# A nanobody against a STAS-like domain

The target is a STAS-like domain-containing protein from Gammaproteobacteria.

Target sequence: MKTRNKATVIINIGKDYSAIPFGRYRTDSKFSAEKFRDDVLIPALEKYDTVVIELDDVRMSYGSSFLEETFGGLIRRGFSAKDILRKIKVETELDDYRTEIKNYIDRAEKSVAH

Starting nanobody, numbered sequentially along the chain: QVQLQESGGGLVQAGGSLRLSCAVSGSTSNLRSMDWYRQAPGKQRELVASLYSTGGTNYADSVKGRFTITRDNAKNTVYLQMNSLKPEDTAVYYCHARVTRVGPFRILIDYWGQGTQVTVSS

The predicted pose of the binder on its target:
Amino acid sequence: MKTRNKATVIINIGKDYSAIPFGRYRTDSKFSAEKFRDDVLIPALEKYDTVVIELDDVRMSYGSSFLEETFGGLIRRGFSAKDILRKIKVETELDDYRTEIKNYIDRAEKSVAH
Amino acid sequence: QVQLQESGGGLVQAGGSLRLSCAVSGSTSNLRSMDWYRQAPGKQRELVASLYSTGGTNYADSVKGRFTITRDNAKNTVYLQMNSLKPEDTAVYYCHARVTRVGPFRILIDYWGQGTQVTVSS
Repeated sequence: MKTRNKATVIINIGKDYSAIPFGRYRTDSKFSAEKFRDDVLIPALEKYDTVVIELDDVRMSYGSSFLEETFGGLIRRGFSAKDILRKIKVETELDDYRTEIKNYIDRAEKSVAH
Repeated sequence: QVQLQESGGGLVQAGGSLRLSCAVSGSTSNLRSMDWYRQAPGKQRELVASLYSTGGTNYADSVKGRFTITRDNAKNTVYLQMNSLKPEDTAVYYCHARVTRVGPFRILIDYWGQGTQVTVSS
């Protein structure tokens, strides 16, 4: 008899990190993308098989700098685009954010490849 | 830890019935759902039926009205009753349990059984 398991962590940015996340770097905001990426997202990627990121419970629109540094910044921290897209599942009713995030990952990978 | 053991698979004629069993052991205090999945050759694994801890159920459209998921709490066993079987129901059927742990984040742990083969001949 054999049992297999996978572990998924669910991270709700609005509820678990900040209802008003903004800014790219720690110097921009207490709840910046750099802080979220380094203190929350990367540790989760290292510990769990899948990371679900729920976007829809913030009280403001996500800025492009926040999304780019969070997800594109993973490439700059050494993650491959394949692994990011396989392991991270973005949950939102706003499909434009999914497309935007994928584009940031792809652009960051292109830049680092040089 | 949760351990799942399927049984009851086999060869059956089209139009026939089969009941799959999934014996559940280990720590079950935070079960969110018990589910049956299936995977036919060359296809992706698909959800067949879910039984939630609330008592609610959900079925794939392709099996609605023909399959029923139930649980016997005294035996810690989940069943899939499969009636009016068709050749397209041929697959390996997997028992699945989802457990939630709550800490700083919600953590979902998926446990899988080894699978049991169901073959429906015409």

All structures and binding changes here are computed, and none has been confirmed by measurement.

## CDR3 and the target's edge strand

The first mutant swaps the nanobody's phenylalanine 105 to asparagine, leucine 108 to arginine and aspartate 110 to serine, and is predicted to bind more weakly than the incumbent, which for now is the starting design. All three sit in CDR3. Phe105 rests against target Val9, Ile11, Asp16 and Val40. Leu108 covers target Ile10 and shares a backbone hydrogen bond with target Thr8, while Asp110 shares one with target Lys6, as in paired strands. The mutant has no reliable docking position. Making hydrophobic contact residues polar is a plausible cause, though the swaps cannot be judged separately.

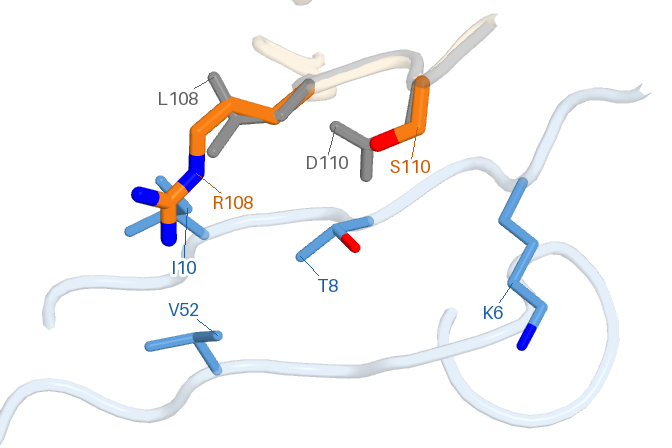
Leucine 108 to arginine and aspartate 110 to serine, overlaid on the earlier pose, with old side chains gray, new ones orange and target Lys6, Thr8, Ile10 and Val52 blue. Throughout, dashed lines are the polar contacts of just the one model drawn; a bond that most other predictions lack is treated as absent in the text.

With aspartate 110 to glutamine alone, predicted recognition of the target is poorer. Glutamine could in principle keep the backbone bond to target Lys6, yet no dependable complex emerges. Aspartate's charge or short length may help hold this stretch in place.

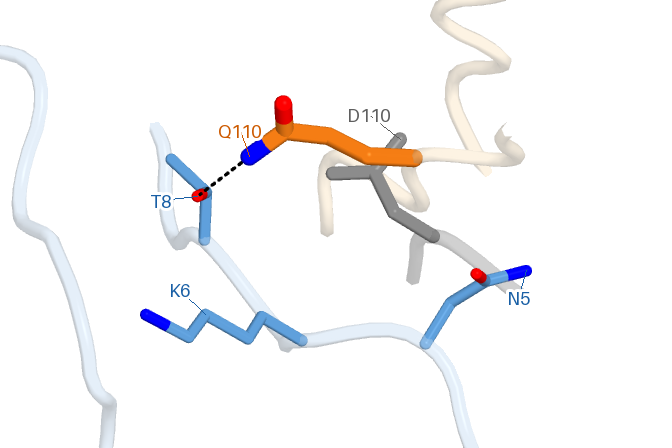
Aspartate 110 to glutamine, with target Asn5, Lys6 and Thr8.

For arginine 101 to valine, computed binding improves, and this mutant becomes the incumbent. Neither side chain at this CDR3 position makes lasting contact with the target, so the contacts offer no explanation. Valine favors extended backbones and might help shape the loop.

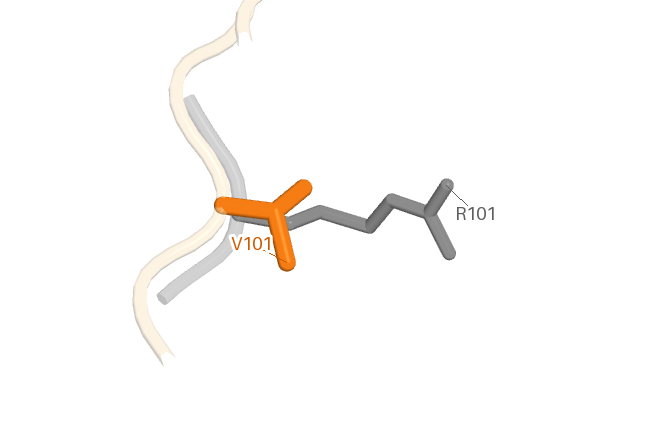
Arginine 101 to valine, with no target residue near enough to draw.

## Around the CDR3 tip

Arginine 98 to glutamate, proline 104 to aspartate and phenylalanine 105 to tryptophan together give a much worse predicted binder. Arg98 has no regular partner on the target, Pro104 only grazes target Asp16, and Phe105 fills the mostly hydrophobic patch beside it. The mutant cannot be placed with confidence. Asp104 might repel target Asp16, or tryptophan might be too bulky, but neither idea is tested alone.

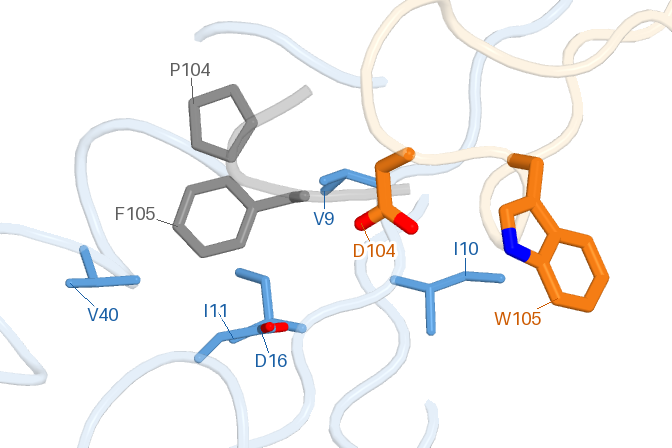
Phenylalanine 105 to tryptophan and proline 104 to aspartate, overlaid on the earlier pose, with target Val9, Ile10, Ile11, Asp16 and Val40.

The mutant with proline 104 to methionine is modelled to bind about as tightly as the incumbent, so proline stays. Methionine likewise just brushes target Asp16. Elsewhere, nanobody Leu4 and Tyr111 lose touch with target Thr3, and Trp112 loses its backbone bond to target Arg4, suggesting that these peripheral contacts contribute little.

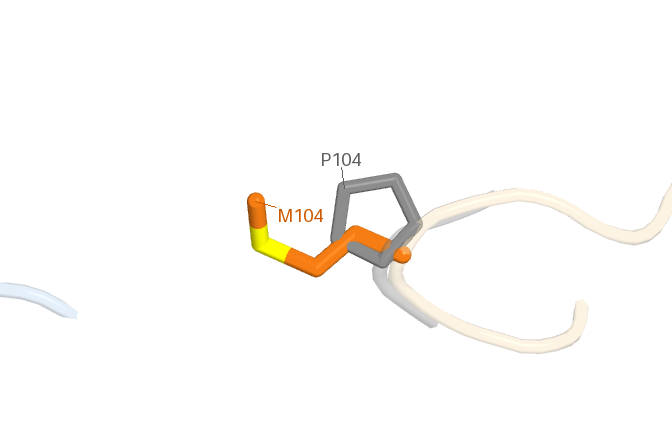
Proline 104 to methionine, with no target residue near enough to draw.

## The end of CDR3

Swapping isoleucine 109 to valine, aspartate 110 to asparagine and tyrosine 111 to arginine is expected to weaken binding greatly. In the incumbent, Ile109 and Tyr111 flank the backbone bond at Asp110, both leaning on target Asn5 and the tyrosine also on target Thr3. No convincing pose remains. Removing a negative charge and adding a positive one could be unfavorable near target Arg4 and Lys6, though no single swap can be blamed.

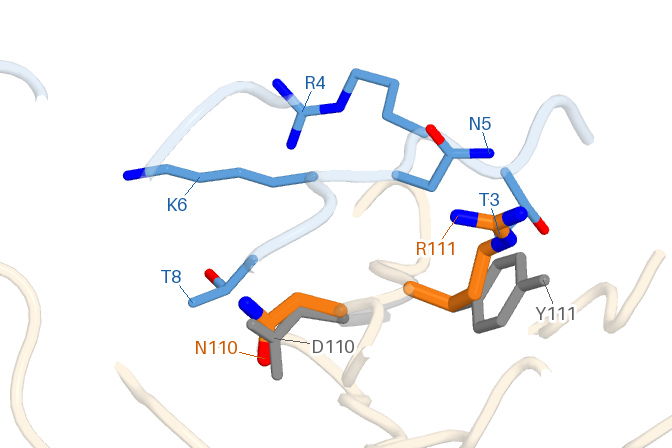
Aspartate 110 to asparagine and tyrosine 111 to arginine, overlaid on the earlier pose, with target Thr3, Arg4, Asn5, Lys6 and Thr8.

With aspartate 110 to glutamate, predicted recognition is far poorer. The charge is preserved, yet the pose that pairs this position with target Lys6 is no longer dependable. Glutamate and glutamine are both a carbon longer than aspartate and both fare badly, so geometry probably matters here, and charge alone is not enough.

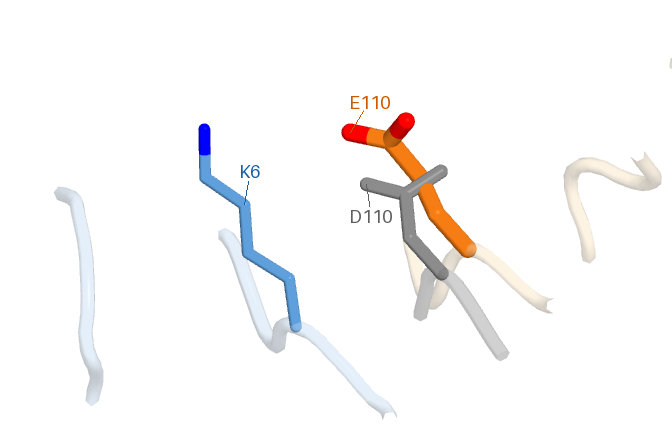
Aspartate 110 to glutamate, with target Lys6.

## Positions 104 and 106

For arginine 106 to isoleucine, computed binding deteriorates. Arg106 shares a backbone hydrogen bond with target Ile10, lies against its side chain and forms a salt bridge with target Glu54. Isoleucine keeps both Ile10 interactions but cannot make the salt bridge, which is the likely cost. Nanobody Gln114 also loses contact with target Lys2.

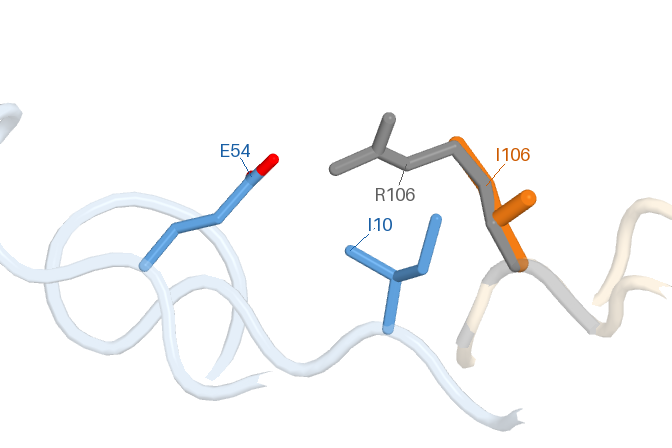
Arginine 106 to isoleucine, with target Ile10 and Glu54.

Proline 104 to threonine brings essentially no change in predicted binding and is not kept. Threonine skims target Asp16 as proline does, while nanobody Leu4 and Gln114 lose their contacts with target Thr3 and Lys2. The loop apparently does not depend on proline's rigid ring.

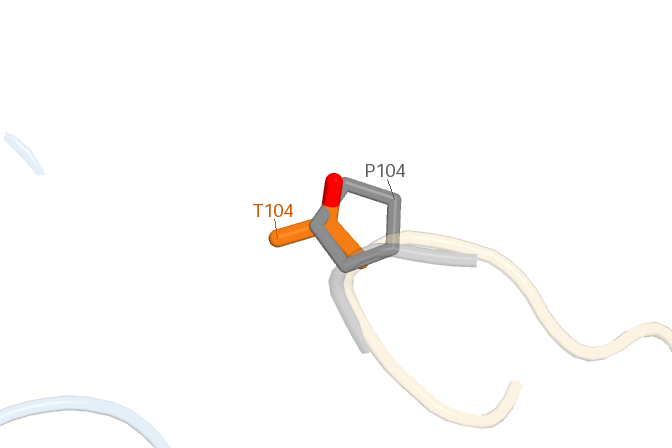
Proline 104 to threonine, with no target residue near enough to draw.

The mutant with arginine 106 to leucine is modelled to bind less tightly than the incumbent. Again the Ile10 interactions survive and the bridge to target Glu54 goes, this time with no losses elsewhere. That strengthens the inference that arginine's charge is doing useful work.

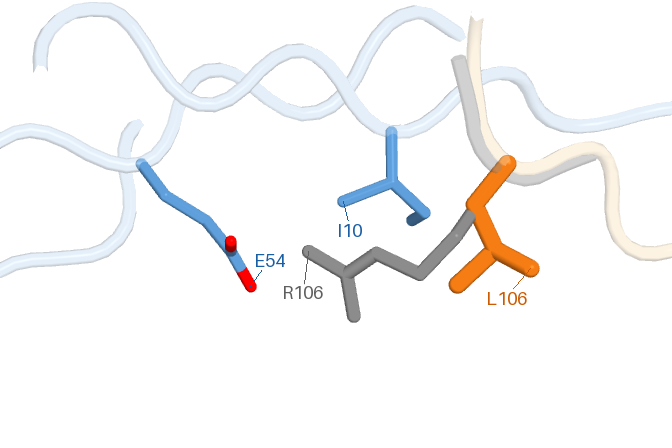
Arginine 106 to leucine, with target Ile10 and Glu54.

## The middle of the paired strand

Swapping leucine 108 to alanine, isoleucine 109 to leucine and tyrosine 111 to phenylalanine is expected to give weaker binding than the incumbent. Ala108 keeps the backbone bond to target Thr8 and now nestles against that residue instead of Ile10. Position 109 trades target Asn5 for a glancing touch on Ala7, and Phe111 has no stable contact.

The nanobody also shifts. Its CDR1 Arg32 meets target Ile10 and forms salt bridges with target Glu54 and Glu91, but Phe105 pulls away from target Val9 and Ile11, and Leu4 loses its bond to target Thr3. The new charge pairs apparently do not make up for the lost packing.

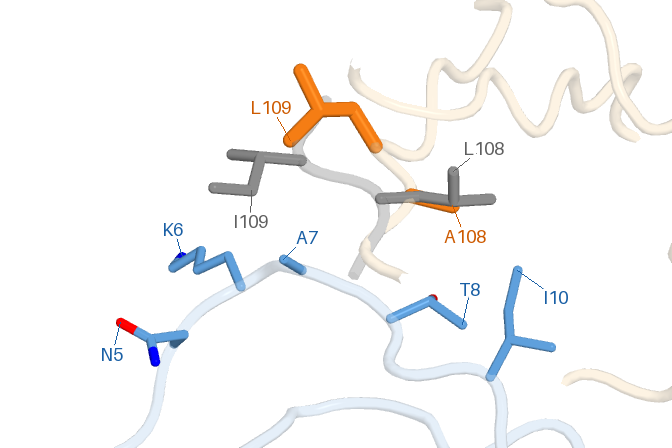
Leucine 108 to alanine and isoleucine 109 to leucine, with target Asn5, Lys6, Ala7, Thr8 and Ile10.

With leucine 108 to phenylalanine, isoleucine 109 to threonine and tyrosine 111 to histidine, predicted recognition is much poorer. A rigid ring replaces the leucine over target Ile10, and more polar residues replace those beside target Asn5. No trustworthy pose results, so crowding and lost packing both remain possible causes.

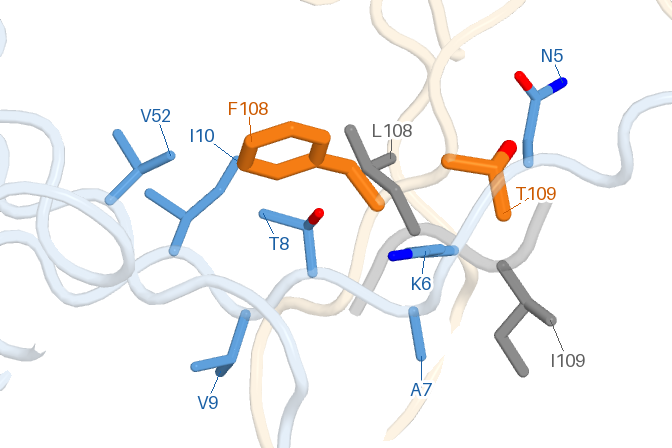
Leucine 108 to phenylalanine and isoleucine 109 to threonine, with target Asn5 through Ile10 and Val52.

For isoleucine 107 to valine, computed binding improves, making this the new incumbent. Both side chains sit against target Val9 and Tyr48, so the contact partners do not explain the gain. Valine is one carbon smaller and equally suited to a strand, and may simply fit more comfortably.

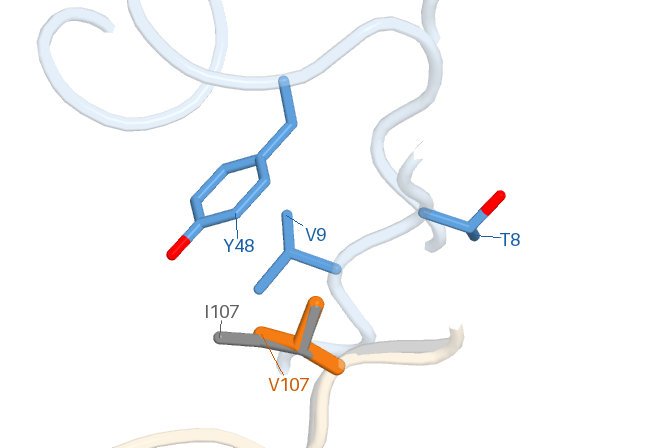
Isoleucine 107 to valine, with target Thr8, Val9 and Tyr48.

Threonine 57 to isoleucine, valine 101 to arginine and valine 107 to isoleucine give a far worse predicted binder. Thr57 in CDR2 and Val101 make no sustained target contact, Val107 meets target Val9 and Tyr48, and the mutant has no well-defined pose. Undoing both earlier gains probably accounts for much of the drop, leaving the effect of Ile57 unknown.

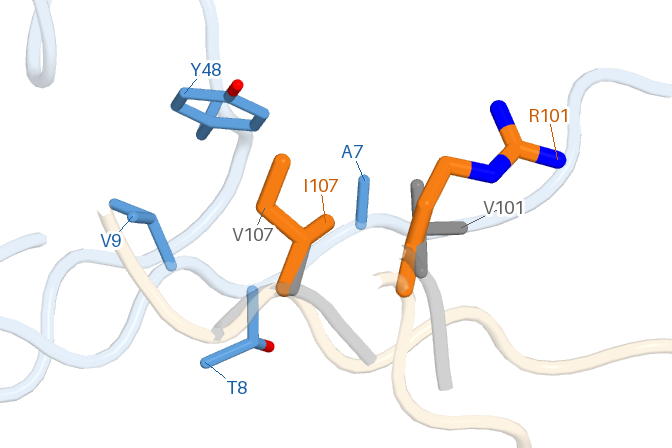
Valine 107 to isoleucine and valine 101 to arginine, with target Ala7, Thr8, Val9 and Tyr48.

## The hydrophobic patch at target Val9, Ile11 and Val40

The mutant with phenylalanine 105 to proline, arginine 106 to isoleucine and leucine 108 to tyrosine is modelled to bind far less tightly than the incumbent. It removes the ring from the patch, gives up the charge facing target Glu54 and puts more bulk over target Ile10. Its docking is uncertain. Ile106 is already unfavorable alone, and proline may also distort the strand.

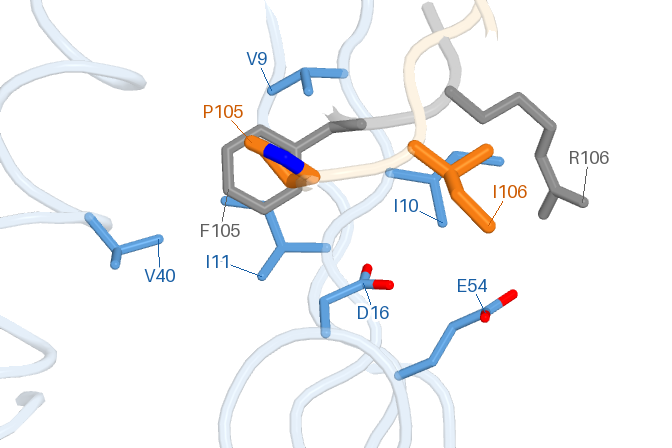
Phenylalanine 105 to proline and arginine 106 to isoleucine, with target Val9, Ile10, Ile11, Asp16, Val40 and Glu54.

Swapping only phenylalanine 105 to histidine is expected to weaken binding sharply. Histidine still meets target Val9, Ile11 and Asp16 but no longer reaches Val40. A smaller, more polar ring presumably fills this greasy patch poorly, which points to Phe105 as an anchor.

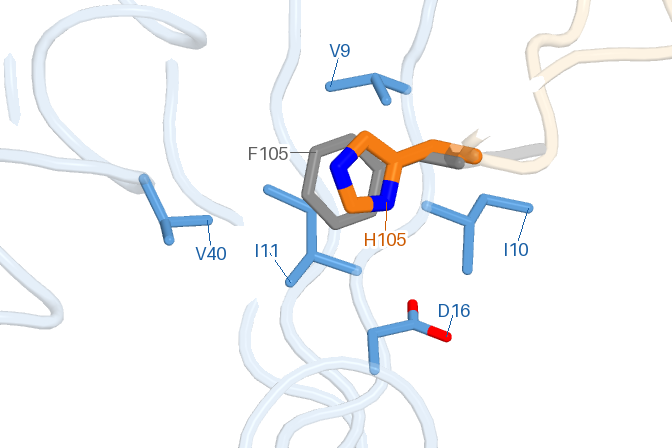
Phenylalanine 105 to histidine, with target Val9, Ile10, Ile11, Asp16 and Val40.

## CDR1 and the rim of the interface

With serine 33 to arginine, predicted recognition is about the same, and serine stays. Neither residue at this CDR1 position engages the target consistently, so the added charge seems to find no partner.

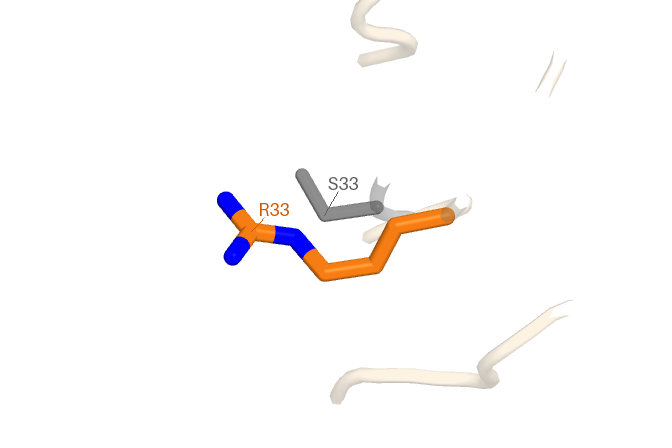
Serine 33 to arginine, with no target residue near enough to draw.

For leucine 31 to isoleucine, arginine 98 to glutamine and proline 104 to arginine, computed binding improves, and all three are kept. Positions 31 in CDR1 and 98 in CDR3 have no persistent target contact before or after. Position 104 moves from grazing target Asp16 to grazing target Asp39 and Val40. A positive charge may suit these acidic surroundings, but no salt bridge appears, and the gain cannot be assigned to one swap.

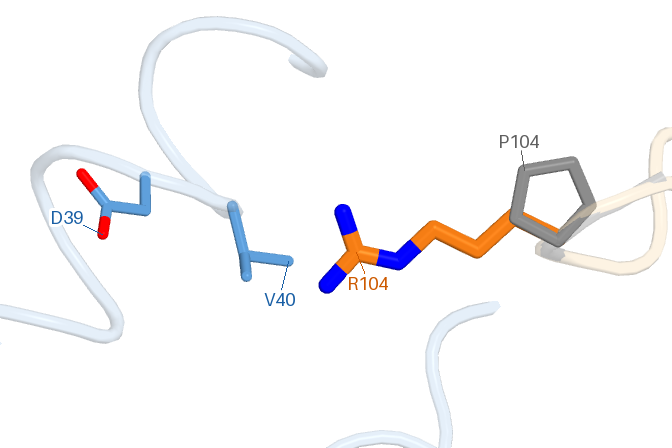
Proline 104 to arginine, with target Asp39 and Val40.

## The resulting nanobody

That last mutant is the best overall, carrying Ile31, Gln98, Val101, Arg104 and Val107. It is predicted to bind far better than the starting design, with moderate confidence in the modelled interface.

Final sequence: QVQLQESGGGLVQAGGSLRLSCAVSGSTSNIRSMDWYRQAPGKQRELVASLYSTGGTNYADSVKGRFTITRDNAKNTVYLQMNSLKPEDTAVYYCHAQVTVVGRFRVLIDYWGQGTQVTVSS

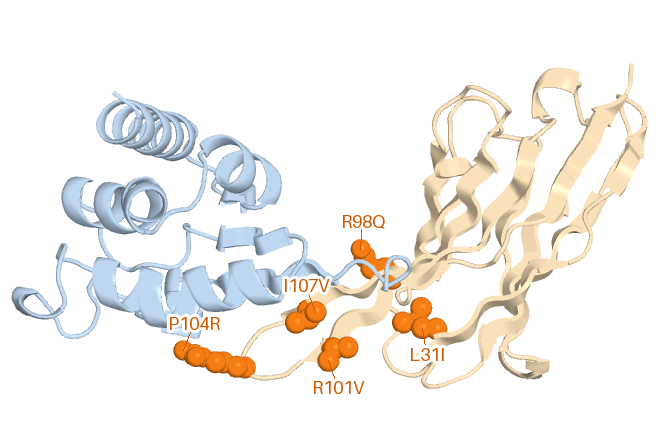
The final complex, with the target pale blue, the nanobody pale orange and side chains that differ from the start as orange spheres.

## What this target wants

The predictions favor a CDR3 that runs along the target's edge strand, with backbone bonds from nanobody positions 106, 108 and 110 to target Ile10, Thr8 and Lys6. They prefer phenylalanine at 105 for the hydrophobic patch, arginine at 106 for target Glu54, a compact valine at 107 against target Val9 and Tyr48, and aspartate at 110. Leu108 over target Ile10 and Tyr111 against target Asn5 look worth keeping, although both are only changed in combination. Valine is favored over arginine at 101 despite making no steady contact, and position 104 is the most forgiving place to vary the loop tip.

The models argue against a smaller, polar ring at 105, a purely hydrophobic residue at 106 and a longer side chain at 110, even with the same charge. Every mutant that changes several residues between 105 and 111 at once is predicted to bind worse, so small, single swaps look like the safer way to refine that strand.